Mutating a nanobody against a helix-turn-helix transcriptional regulator

Target, a helix-turn-helix transcriptional regulator: MQPAARHLLRAKDLADARYFEPLTVADLAAAAALSPAHFSREFKRAFGEAPHQYLLTRRLERAAALLRNTDRSVTDICFAVGLGSLGSFTTSFRRVYGASPGDYRDSFPPARRHIRIPGCVAQAYGRPQNRTFREVAAS

Starting nanobody, numbered sequentially rather than by an antibody scheme: EVQLVESGGGLVQPGGSLTLSCAASGFTFSRYNLAWYRQAPGKKRELVAFITAGGNTNYMDSVKGRFTISRDNAKNSVYLQMNSLRAEDTAVYYCAANNPRTGDLSWGQGTLVTVSS

This is the structural model for those sequences.
Amino acid sequence: MQPAARHLLRAKDLADARYFEPLTVADLAAAAALSPAHFSREFKRAFGEAPHQYLLTRRLERAAALLRNTDRSVTDICFAVGLGSLGSFTTSFRRVYGASPGDYRDSFPPARRHIRIPGCVAQAYGRPQNRTFREVAAS
Amino acid sequence: EVQLVESGGGLVQPGGSLTLSCAASGFTFSRYNLAWYRQAPGKKRELVAFITAGGNTNYMDSVKGRFTISRDNAKNSVYLQMNSLRAEDTAVYYCAANNPRTGDLSWGQGTLVTVSS
Repeated sequence: MQPAARHLLRAKDLADARYFEPLTVADLAAAAALSPAHFSREFKRAFGEAPHQYLLTRRLERAAALLRNTDRSVTDICFAVGLGSLGSFTTSFRRVYGASPGDYRDSFPPARRHIRIPGCVAQAYGRPQNRTFREVAAS
Repeated sequence: EVQLVESGGGLVQPGGSLTLSCAASGFTFSRYNLAWYRQAPGKKRELVAFITAGGNTNYMDSVKGRFTISRDNAKNSVYLQMNSLRAEDTAVYYCAANNPRTGDLSWGQGTLVTVSS
């Protein structure tokens, strides 16, 4: 593996593990030991998205999982995934998922029970393993 | 180690005011979003308000216009100013932040607010 690819993977791993923090492109670039401008170009070339868009995508994917799997309010989920305003969360979520967070949730069974989820729906959305936001480590 | 210590709770009459404080340590405070949650007896814990590292604020509908969240990065503290208090605001109030190691929320011990005649 190329040394630059390892540095880019380190930045991607940081974003994947800590998207709930208000990370900046500068934080990710520092993890890759690159200037922000150079980092952004190389990250997009390697992973297909600019770093800021990558972070947003991770946050929205996590938010979608919380909407499906918990009763938490939309505002609570916004805070939990590191997004900065309810308005921008709603707008970005609608752009990516085609519905408001509330409407998206309403298209799924209540979180208390997942008795019947069509196979194609389950595949399309991917199920997060348990509620990782509350499960840190097995004792 | 993330630590959050709430204070300022107490007994207050309807229509009254209180200021809650939360002193934080164990993480780089200025880089994190902070929140206040509350839990009334027999009810689920609910988010009341949050403030971003950049100072943007968000509130649950029932407290908009009555509660104000703020932060002081020099004191590693987050505050909740509660005005026009109502009986339904009675709860234990918790300060919360994302744990930088795990991504899960870290909580303080809570401070009790009782709104009663």

Nothing here is measured: all structures and effects on binding are computed predictions.

Trial 1. L34M in CDR1, with N98A and N99D in CDR3, is favored by the calculation and gives the new working design. The pose shifts, and position 98 leaves the target's F20 for F79 and A80, nonpolar partners suited to alanine. Binder N33 gains hydrogen bonds to their backbone, while binder R31 replaces Y32 against target E21. M34 and D99 only graze the target, but no single mutation can be credited.

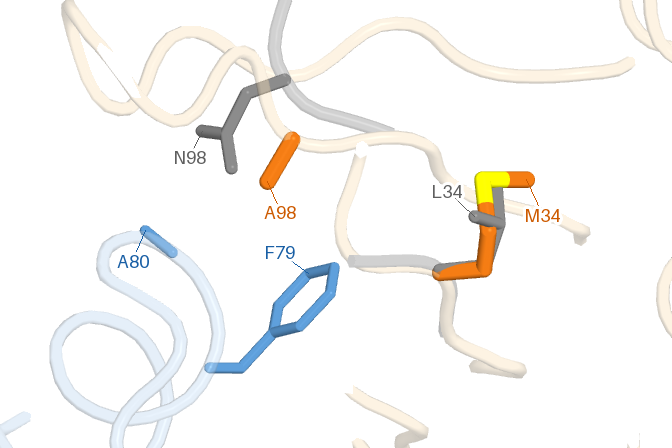
N98A and L34M near target F79 and A80, with the old binder laid onto the new pose; old side chains are gray, new ones orange and target residues blue. In every panel, a dashed line is a polar contact in that particular model; some don't hold up in repeat predictions, and the text doesn't count them.

Trial 2. N33Q and A35L, both in CDR1, are strongly disfavored. Both original residues lie against target F79, and the variant has no reliable pose. The longer side chains may crowd that ring or disrupt the hydrogen bonds made by N33.

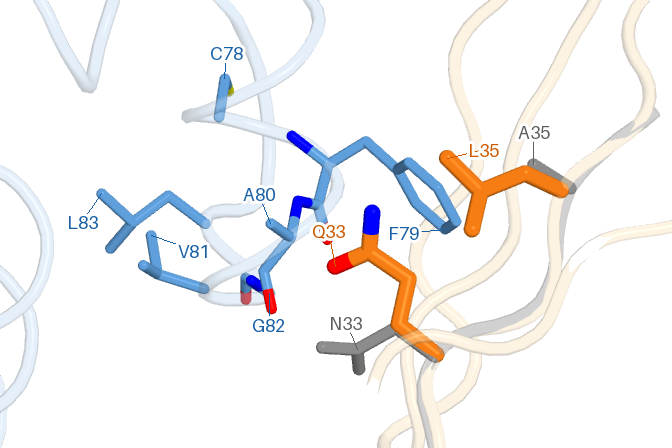
N33Q and A35L laid onto the earlier pose, beside target residues C78 through L83.

Trial 3. With F50Q in CDR2 and R101I and D104Y in CDR3, the nanobody is predicted to bind far more weakly. In the working design, F50 rests on target C78 and F79, R101 meets target F20, and D104 hardly reaches the target. Losing the aromatic ring at 50 is a plausible cause, but the variant cannot be placed with confidence.

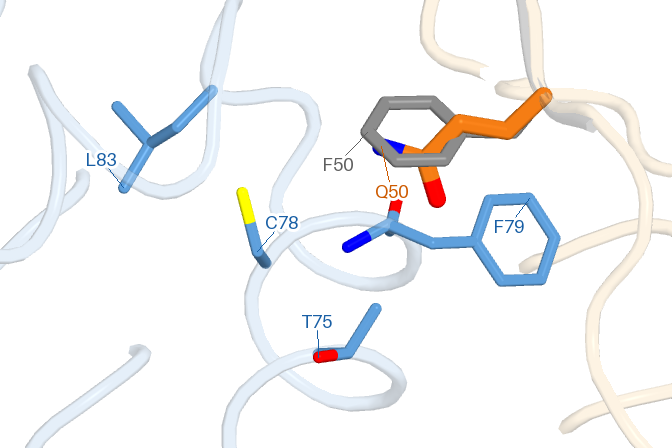
F50Q laid onto the earlier pose, near target T75, C78, F79 and L83.

Trial 4. G103V in CDR3 is predicted to bind more tightly and joins the working design. Glycine offers only a backbone hydrogen bond to target R72. Valine keeps it and adds packing against target R62, L66, A80 and V81, apparently filling a largely nonpolar hollow. The backbone of binder P100 also gains a hydrogen bond to R62.

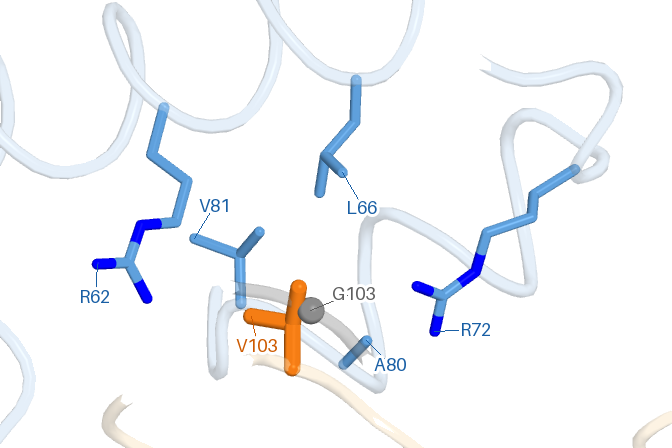
G103V among target R62, L66, R72, A80 and V81.

Trial 5. The calculation disfavors P100G in CDR3. Proline leans on target F20 and hydrogen-bonds through its backbone to target R62, whereas glycine, in a shifted pose, merely brushes F20 and E21. The proline ring probably supplies both surface and loop stiffness, and new salt bridges elsewhere do not make up the loss.

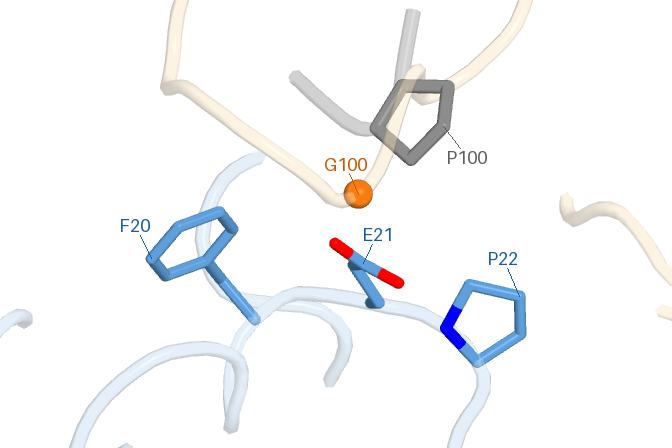
P100G beside target F20, E21 and P22.

Trial 6. A98V and P100L together are predicted to bind much more weakly. Both CDR3 positions keep their partners, so their own contacts do not explain the result. The pose shifts, however, separating binder A96 from target F79 and binder V103 from target V81, which suggests that the added bulk unseats the loop.

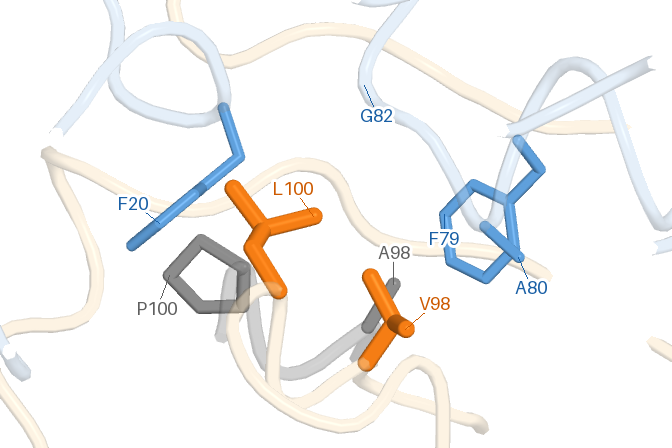
P100L and A98V with target F20, F79, A80 and G82.

Trial 7. F50I in CDR2 is heavily disfavored. Phenylalanine spans target C78, F79, L83 and G84, and no dependable pose emerges with isoleucine. As glutamine also appears in a disfavored variant, the position seems to need a broad, flat ring, with hydrophobicity alone insufficient.

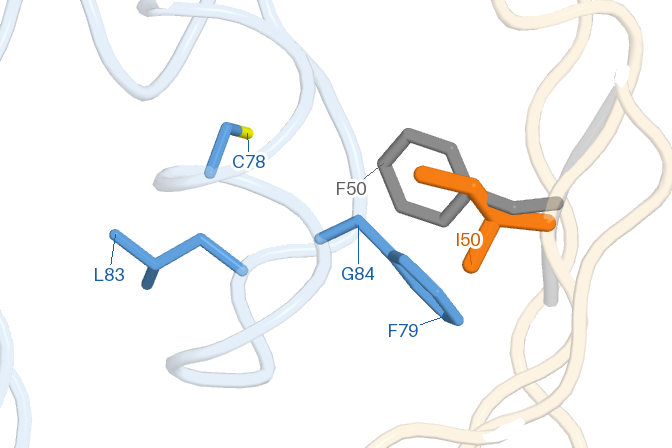
F50I next to target C78, F79, L83 and G84.

Trial 8. Combining N33R in CDR1 with V103G in CDR3 gives far weaker predicted binding. In a shifted pose, arginine hydrogen-bonds to the backbone of target F20, F79 and A80, but glycine gives up valine's packing and the bond to target R72. Trial 4 suggests that removing valine accounts for part of the cost; the share due to arginine is unknown.

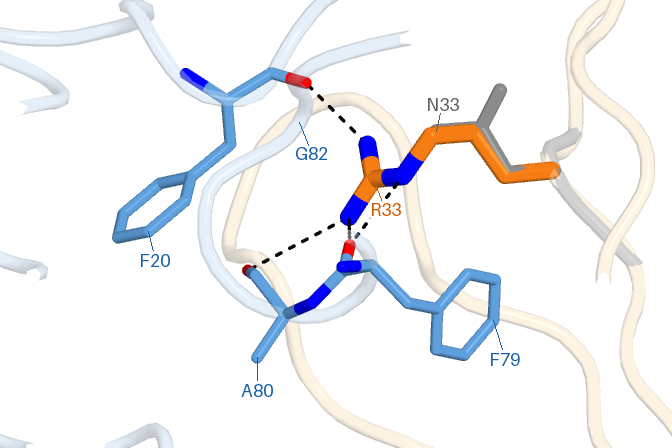
N33R near target F20, F79, A80 and G82, with the old binder laid onto the new pose.

Trial 9. R31N and A35L in CDR1, with A98M in CDR3, are strongly disfavored by the calculation. The mutations remove the charge that pairs with target E21 and enlarge two alanines lying against target F79. Crowding around that ring is plausible, although the variant's placement is too uncertain to show it.

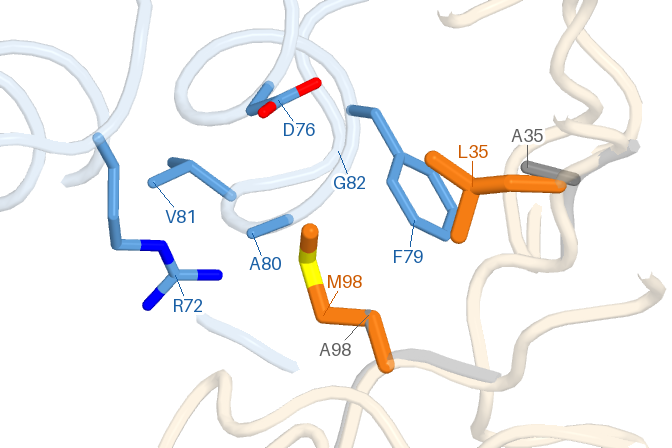
A98M and A35L laid onto the earlier pose, near target R72, D76, F79 and A80.

Trial 10. N33R, now paired with V103P, is predicted to bind far more weakly. No trustworthy pose results. Proline restricts the backbone and lacks an amide hydrogen, so it may disturb the fit that valine achieves by target R72. Arginine may also be too long for asparagine's place beside target F79 and A80.

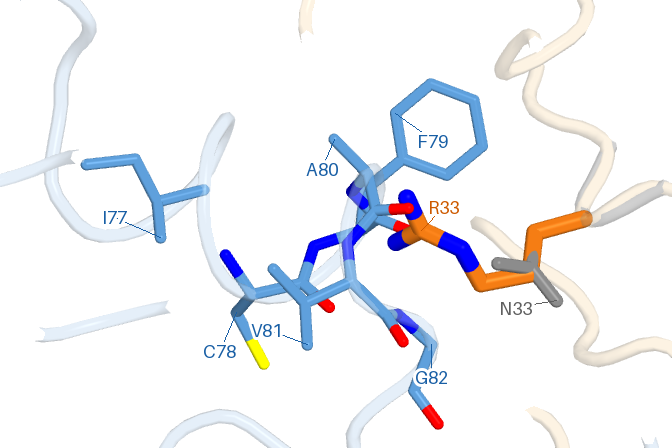
N33R laid onto the earlier pose, beside target residues I77 through G82.

Trial 11. The calculation sharply disfavors T52H in CDR2 combined with V103W in CDR3. Threonine sits against target G82, and valine in the hollow by target L66 and V81. Either new ring could be too large for its site, but without a reliable pose the cause stays open.

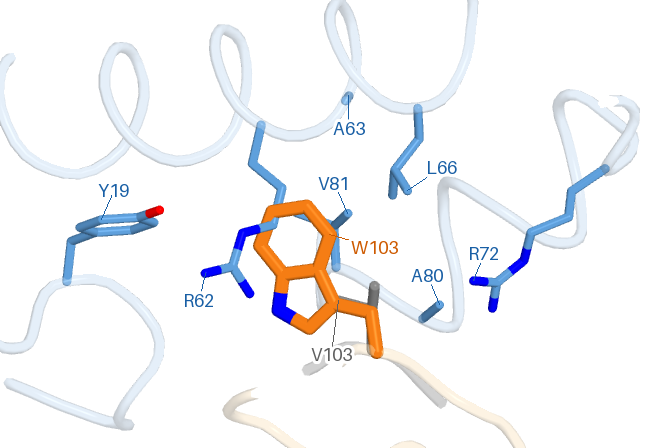
V103W laid onto the earlier pose, among target residues including R62, L66, R72, A80 and V81.

Trial 12. V103Y alone is predicted to bind more weakly. Tyrosine retains valine's partners and also reaches target F20, yet the pose shifts and the backbones of binder P100 and R101 lose their hydrogen bonds to target R62. The larger side chain appears to gain contact at the expense of the loop's fit.

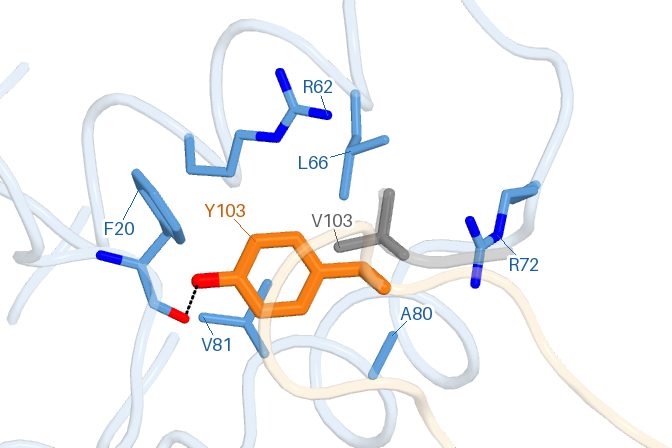
V103Y with target F20, R62, L66, R72, A80 and V81.

Trial 13. A53V in CDR2 is disfavored. Both side chains touch target P22, so the extra methyl groups find no new partner, while binder V103 loses contact with target V81. A tight fit at P22 is possible, but the contacts offer no clear explanation.

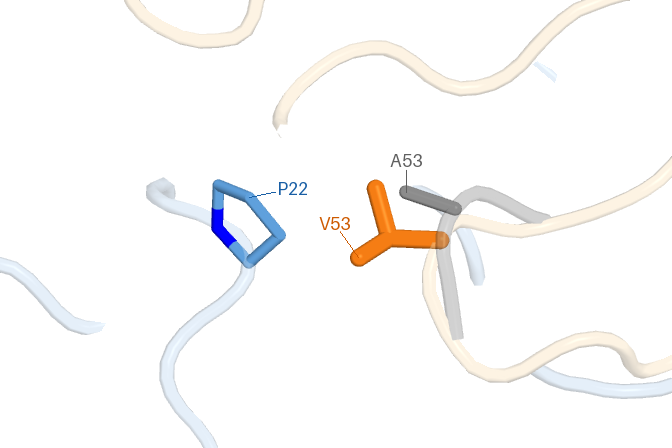
A53V against target P22.

Trial 14. N58D in CDR2 is favored and enters the working design. Aspartate stays against target S85 and, as the pose shifts, adds a hydrogen bond to the backbone of target L86. That residue lies at the start of a helix, where exposed amide groups often welcome a negative charge, which may explain the gain.

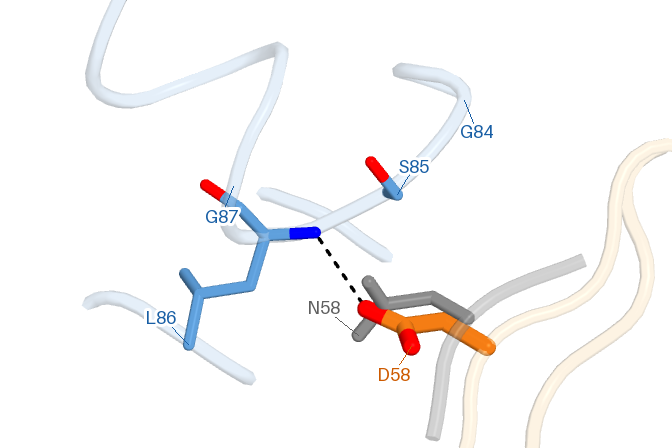
N58D beside target G84, S85, L86 and G87.

Trial 15. R31P and N33S in CDR1, with L105M in CDR3, weaken predicted binding. Proline finds target P22, and serine and methionine both stay on target F79, but position 33 loses its hydrogen bond to the backbone of target A80. Serine may be too short to make it. Binder F50, T52 and A96 also lose some packing, and no one mutation can be blamed.

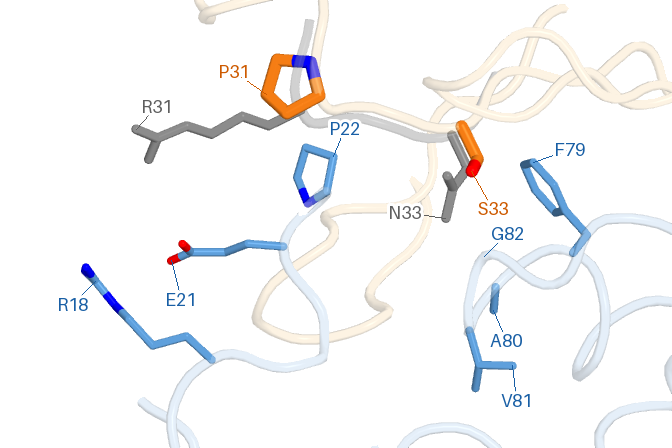
N33S and R31P near target residues including E21, P22, F79 and A80.

Trial 16. On its own, A35L is predicted to bind much more weakly. Alanine lies directly against target F79, and leucine leaves the nanobody without a credible pose, probably by taking up room that the ring needs. This mutation could by itself account for the outcomes of trials 2 and 9.

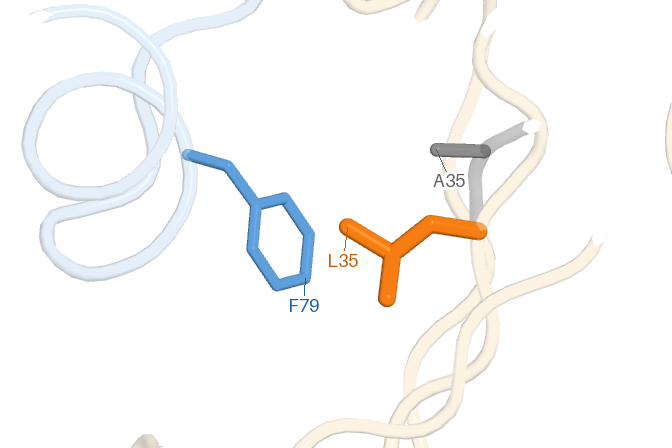
A35L beside target F79.

Trial 17. R31M in CDR1 and L105I in CDR3 are favored by the calculation, and both are kept. Where arginine scarcely meets target E21, methionine lies against both E21 and P22, a fit suited to a flexible nonpolar chain. Isoleucine keeps leucine's contact with target F79, in a different shape. Either mutation or both may supply the gain.

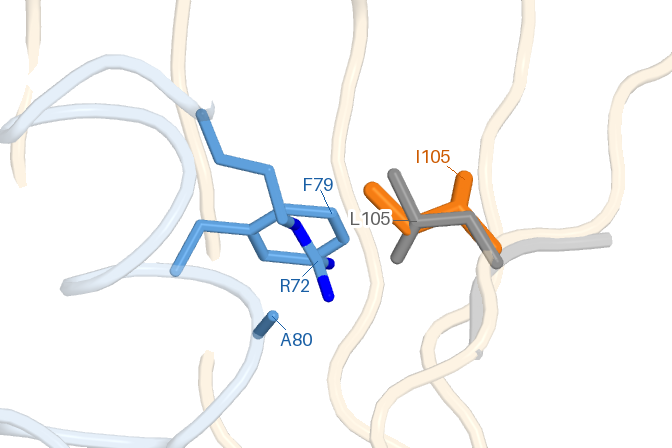
L105I near target R72, F79 and A80.

The best design carries R31M, L34M, N58D, N98A, N99D, G103V and L105I. It has a confidently modelled interface and is predicted to bind far more tightly than the starting nanobody.

Final sequence: EVQLVESGGGLVQPGGSLTLSCAASGFTFSMYNMAWYRQAPGKKRELVAFITAGGNTDYMDSVKGRFTISRDNAKNSVYLQMNSLRAEDTAVYYCAAADPRTVDISWGQGTLVTVSS

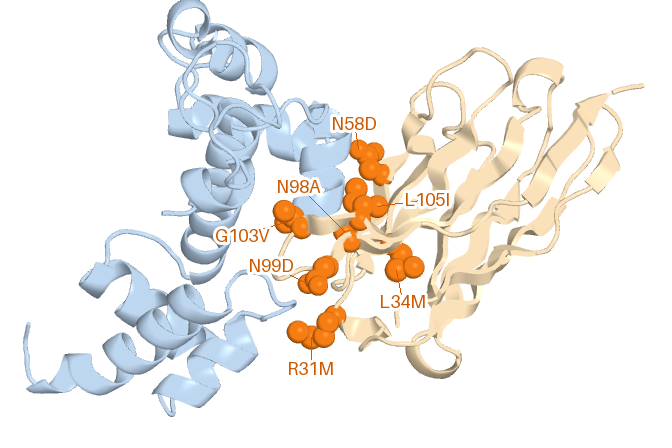
The whole final complex, with the target pale blue, the binder pale orange and the side chains that differ from the start as orange spheres.

The predictions favor a binder that encloses target F79 while leaving it room. Small binder residues A35, A96 and A98 meet that residue, together with the aromatic Y37 and F50 and the aliphatic I105. Binder position 103 is best served by a compact hydrophobic side chain, valine among those tried, against target R62, L66, A80 and V81. Proline suits position 100 beside target F20.

Around this core, the favored design makes short polar links: binder N33 to the backbone of target A80, binder D58 to the backbone of target L86, binder Y37 to target D76, and the CDR3 backbone to target R62 and R72.

In the binder, the predictions argue against added bulk at 35 or 53, loss of the ring at 50, glycine at 100, and either glycine or a large aromatic at 103. Replacing N33 or enlarging A98 also looks unfavorable, though that evidence comes only from combined mutations.